Interviewer: What surface does this binder cover on its target, the HI0074 family nucleotidyltransferase substrate-binding subunit? We start from an 87-residue minibinder.

Target sequence: MKDPKKYTKIELGFSKLSRALISLEDIVFKPVLEDRSNIDATIQRFEFTIELFWKLLRVILESKGVEVQYPKDVLREAFKGHLIDHEQEWLKMLLDRNITSHTYDEQLADKIYNNIRSYIPTLRSTFDKLNFLNHLPYV

Starting binder: MIEEALEILREFLKKYGSRKYMKDTIKFAERMAKGGGEDFYDVLLKQIVIRMATKDPYKAKEKIKRVSELLKKMSDEEKRELVERLL

Designer: It covers a largely helical patch with hydrophobic side chains at F132 and L133, the adjoining tail from L136 to V139, and a more polar stretch from E77 to D85. The binder's third helix supplies most contacts, while its second lies beside target K80 to H82. Every structure and binding effect here is computed, not measured.

Interviewer: How does the starting design respond to E38D/K46W?

Designer: Predicted binding is greatly reduced, and the variant cannot be placed reliably. Binder E38, in a loop, only grazes target K64, whereas K46 in the third helix rests against target Y138 and V139. Tryptophan may crowd that tail, but the two mutations cannot be judged separately.

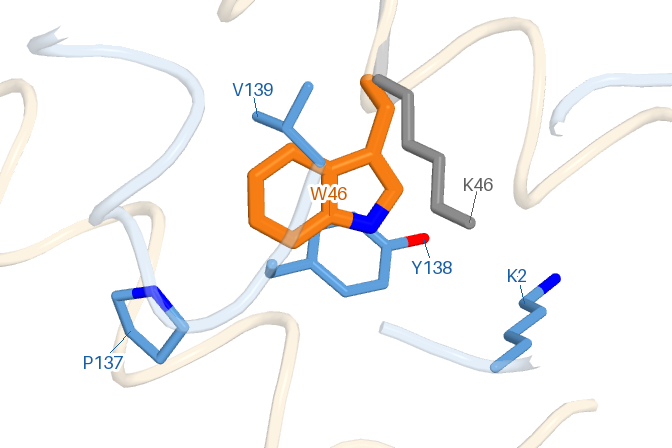
K46W beside target P137, Y138 and V139, with the old side chain gray, the new one orange and target residues blue. These views use one predicted model apiece and draw its polar contacts as dashes; a bond that most other predictions lack is treated as absent in the text.

Interviewer: What about K61M, further along the third helix?

Designer: It is predicted to be neutral, so the starting design remains the running best. Methionine lies against target F132 as lysine does, though binder V49 loses touch with target V139. This suggests that the ring needs a hydrocarbon neighbour, which either side chain supplies, more than a charge.

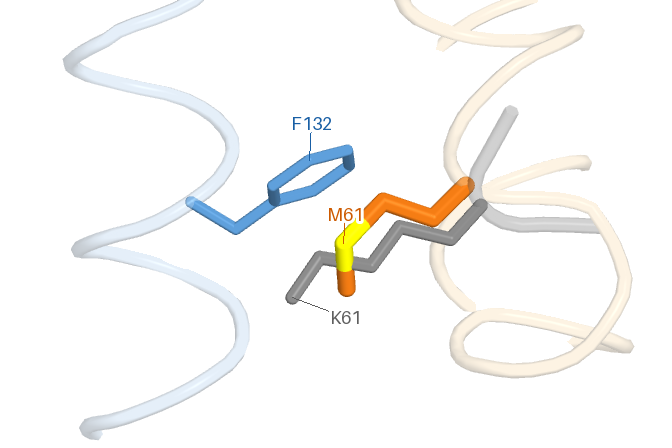
K61M next to target F132.

Interviewer: And Y21W, in the second helix?

Designer: Predicted binding is improved, and this becomes the running best. Curiously, tyrosine touches target H82, while tryptophan has no consistent partner. Binder R51 now meets H82 and binder K65 reaches target L136, but other contacts go, including binder T25's hydrogen bond to H82. Any benefit seems indirect.

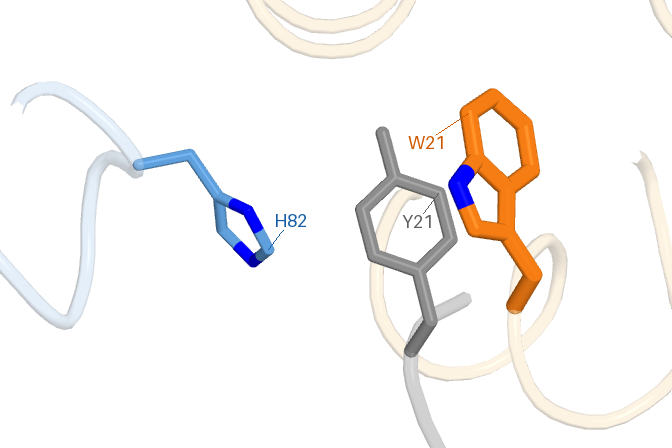
Y21W with target H82.

Interviewer: With W21 in place, what does E38F do?

Designer: It gives a predicted loss and is dropped. The loop glutamate has no lasting contact here, and phenylalanine reaches target K64 and G65. Binder T25 recovers its hydrogen bond, but the newly acquired contacts of binder R51 and K65 disappear. An added contact at the edge may come at a cost elsewhere.

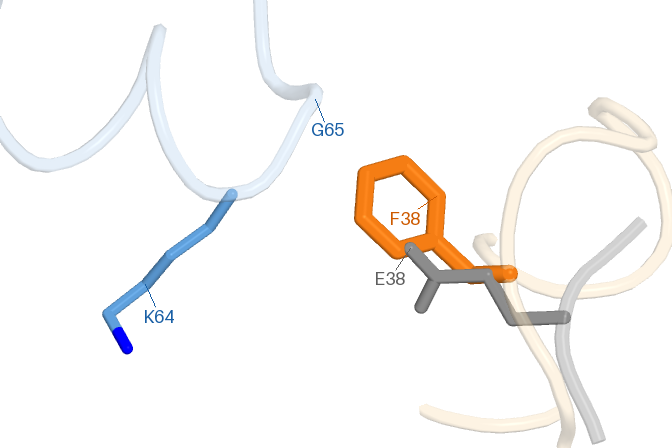
E38F near target K64 and G65.

Interviewer: How does D42W/L45V fare, in the third helix?

Designer: The modelled interface deteriorates sharply, leaving no dependable arrangement. In the running best, binder D42 sits against target Y138 and hydrogen-bonds to it, while binder L45 just brushes it. Replacing a small polar group with a bulky ring could break those bonds, and valine suits a helix less well than leucine. Either could contribute.

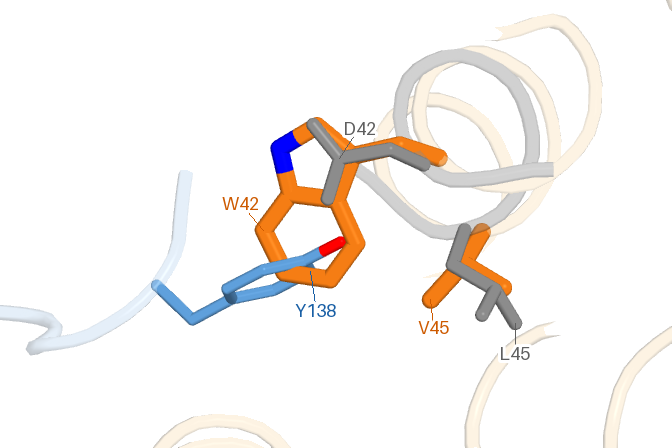
D42W/L45V around target Y138.

Interviewer: What happens with I50A?

Designer: There is a large predicted loss, with no credible placement of the binder. From the third helix, isoleucine touches target H82, L133 and V139, bridging the loop, the helix and the tail. Alanine probably leaves a hollow where those parts meet.

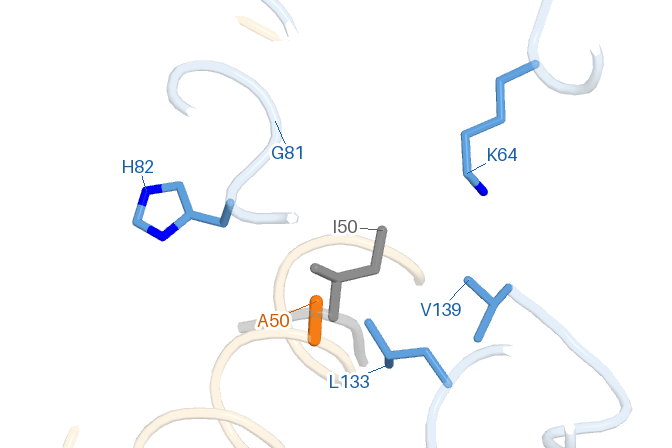
I50A among target H82, L133 and V139.

Interviewer: And K65W/S68N, later in that helix?

Designer: The pair is predicted to be deleterious. Tryptophan keeps lysine's contact with target L136 but trades F132 for P137. Asparagine retains serine's hydrogen bond to the target backbone at Y138 and adds one at V139. Binder W21 and T25 also bond to target H82, yet binder R51 leaves it and D42 loses part of its hold on target Y138. Those losses may outweigh the additions.

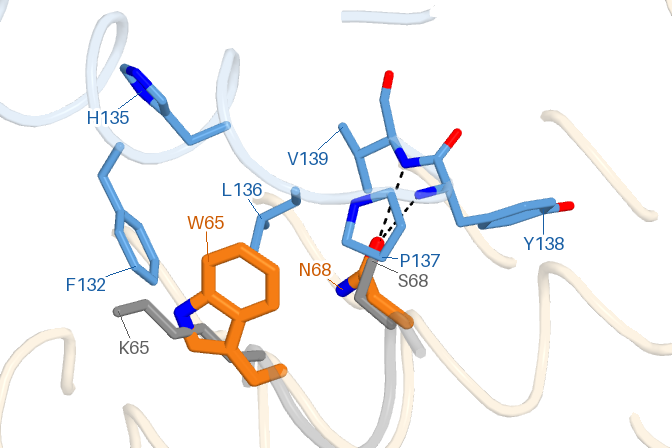
K65W/S68N alongside target F132 and H135 to V139.

Interviewer: Does I2M, in the first helix, matter?

Designer: Predicted binding is reduced. Neither side chain has a regular contact with the target. Binder V49 regains target V139, while binder R51 and K65 lose target H82 and L136, respectively. The contacts do not explain how this distant mutation acts.

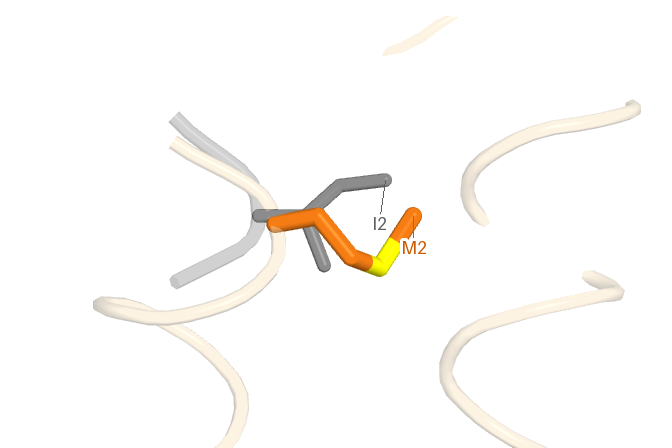
I2M, with no target residue close enough to be drawn.

Interviewer: What about L45A alone?

Designer: The modelled interface deteriorates. Both leucine and alanine only skim target Y138, but nearby, binder D42 no longer nestles against that ring and binder K46 loses target V139. New contacts from binder V49 and K72 apparently do not compensate. Leucine may help position its neighbours.

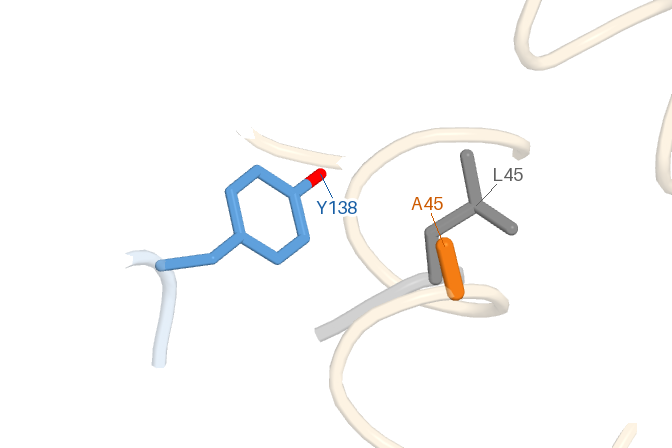
L45A beside target Y138.

Interviewer: How does A53K turn out?

Designer: It is predicted to be strongly deleterious, and no trustworthy complex emerges. This third-helix alanine faces target F132. A long, charged lysine probably cannot fit in that hydrophobic spot while keeping its charge in water. The Y21W variant remains the running best.

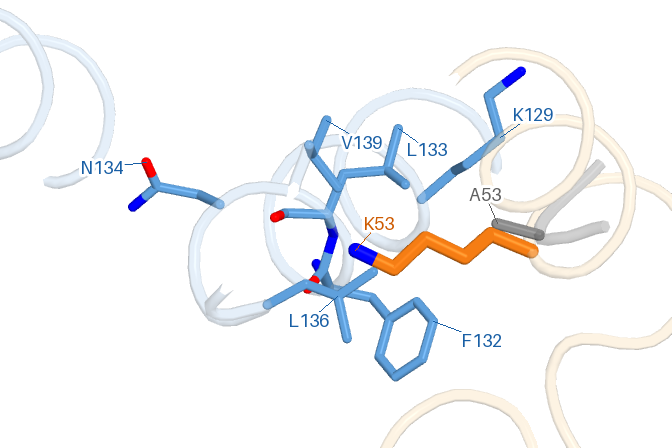
A53K facing target K129, F132 and L133.

Interviewer: And K46R/A53V?

Designer: That brings a predicted gain, and both mutations carry forward. Valine extends alanine's contact with target F132 to K129 and L133, plausibly filling spare room. Arginine keeps lysine's contacts with target Y138 and V139 and hydrogen-bonds to the V139 backbone. Binder T54 gains a bond to target H82, although binder D42 loosens on target Y138. This variant alone cannot divide the credit.

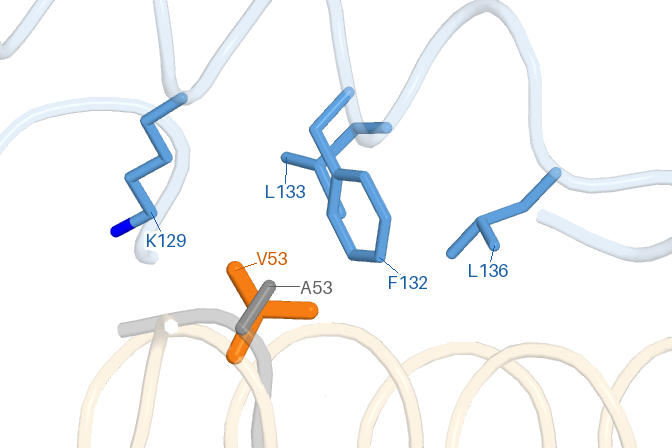
A53V with target K129, F132, L133 and L136.

Interviewer: What does K79L do, over in the fourth helix?

Designer: Predicted binding is greatly reduced. Lysine lies against target Y138, but leucine finds no stable partner, and the binder shifts. Its second helix loses the contacts of F28 with target K80 and M32 with target V66, plus the salt bridge from R31 to target E77. The lysine may help set the whole binder's orientation.

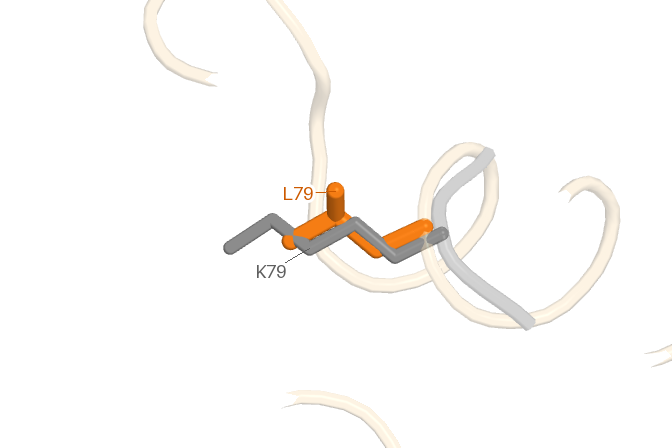
K79L, with no target residue within drawing distance.

Interviewer: What comes of M32G/R51T?

Designer: A predicted loss, so neither is kept. In the second helix, methionine rests on target V66, which glycine hardly reaches. In the third, threonine preserves arginine's contact with target H82. Binder T54 rearranges its hydrogen bonds, and binder K55 gains a salt bridge to target D85. Glycine could cost both contact and helix stability, but its effect is not isolated.

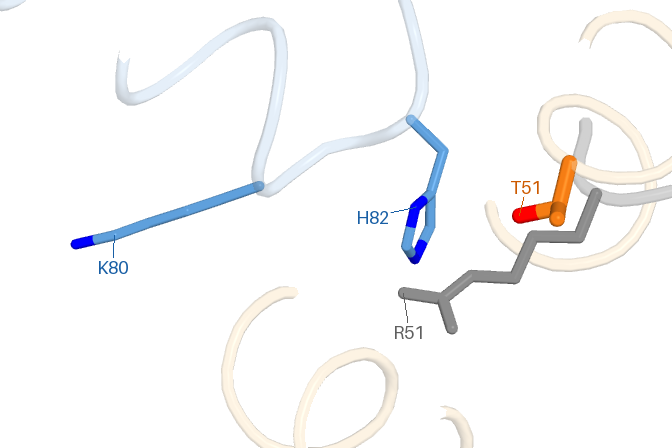
R51T near target K80 and H82.

Interviewer: Suppose V53A restores the alanine while R46 stays?

Designer: Predicted binding is reduced, so valine stays. Alanine still touches target F132 and L133 but misses K129, and binder T54 loses its bond to target H82. This isolates a contribution from valine. Taken with the lysine variant, it suggests room for a modest hydrophobic side chain.

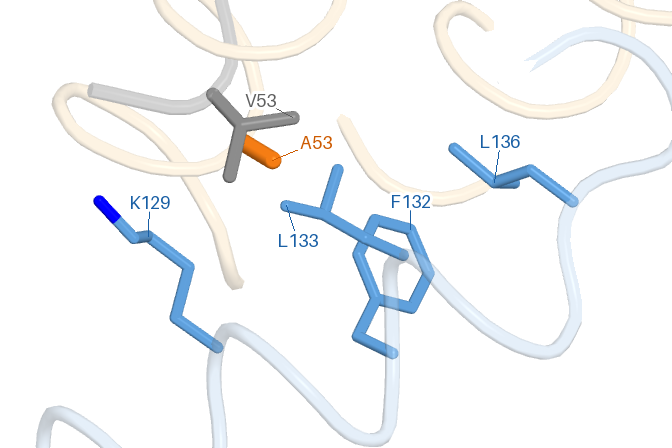
V53A opposite target K129, F132, L133 and L136.

Interviewer: What comes of M32L/R51L?

Designer: The modelled interface improves, giving a new running best. L32 keeps methionine's contact with target V66, while L51 gives up arginine's with target H82. Binder E38 now meets target K64, and binder D42 and L45 engage target Y138 more closely, though binder R46, V53 and T54 shed contacts. Leucine favors helices more than glycine or threonine does, which may explain why the two pairs differ.

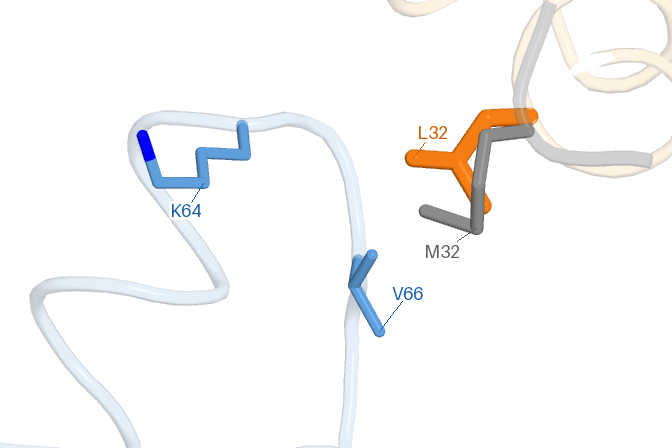
M32L beside target K64 and V66.

Interviewer: How about R31K/L71K?

Designer: The predicted loss is large, and the binder has no convincing position. In the running best, second-helix R31 forms a salt bridge with target E77, and third-helix L71 leans on target Y138. Lysine keeps the charge at 31 with different reach, and puts a charge into a hydrophobic contact at 71. Either change could be responsible.

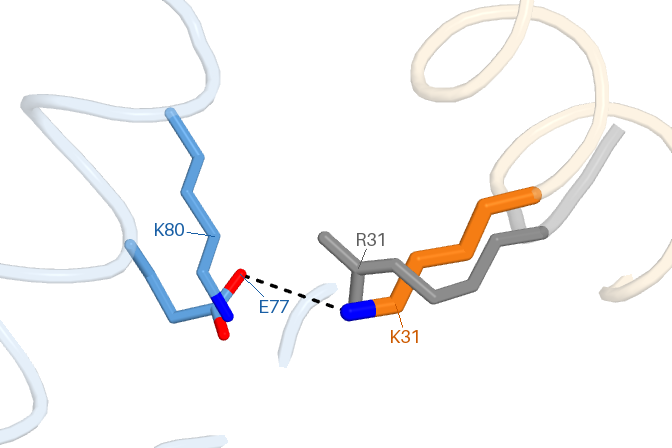
R31K with target E77 and K80.

Interviewer: And P57G, within the third helix?

Designer: It is predicted to be beneficial and is kept. Proline presses against target F132, whereas glycine only grazes K129 and F132. Binder T25 and L51 pick up target H82, and binder R46 regains target Y138, while contacts from binder L32, E38 and L45 fade. Removing a rigid proline may let the helix settle differently.

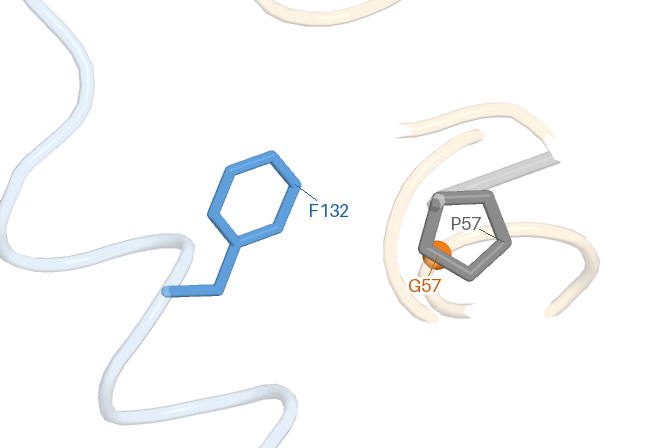
P57G next to target F132.

Interviewer: Which design is best overall?

Designer: The one carrying Y21W/M32L/K46R/R51L/A53V/P57G. Its predicted binding is greatly improved over the start, and its interface is modelled with confidence.

Final binder: MIEEALEILREFLKKYGSRKWMKDTIKFAERLAKGGGEDFYDVLLRQIVILMVTKDGYKAKEKIKRVSELLKKMSDEEKRELVERLL

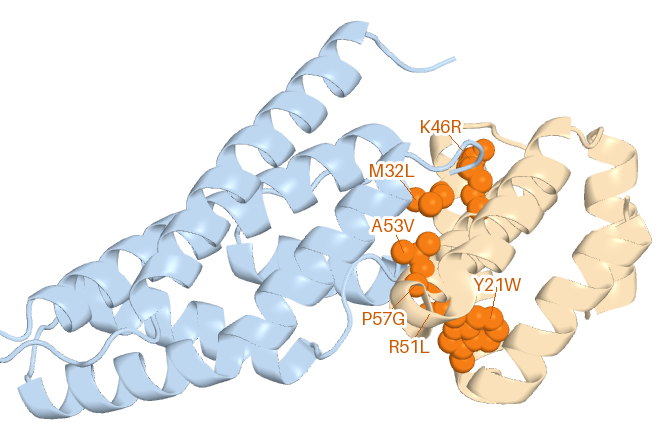
The final complex, with the target pale blue, the binder pale orange and side chains that differ from the start as orange spheres.

Interviewer: So what does this target want from a binder?

Designer: The predictions favor a hydrophobic centre on the binder's third helix: a substantial side chain such as I50 spanning target H82, L133 and V139, and a compact one such as V53 against target K129, F132 and L133. At binder position 61, lysine and methionine serve alike.

They also favor surrounding target Y138 with hydrogen-bonding D42, hydrophobic L71 and the long side chains of R46 and K79, with L45 in support. Of these binder positions, only 45 and 79 are changed alone. Polar contacts complete the final model, with binder R31 and K55 pairing with target E77 and D85, and binder S68 bonding to the tail's backbone. Tryptophan at binder position 21 and glycine at 57 are preferred, apparently for indirect reasons.

The predictions argue against shrinking binder position 50 to alanine, putting lysine at 53 or leucine at 79, and adding contacts at the edge when established ones are lost in exchange.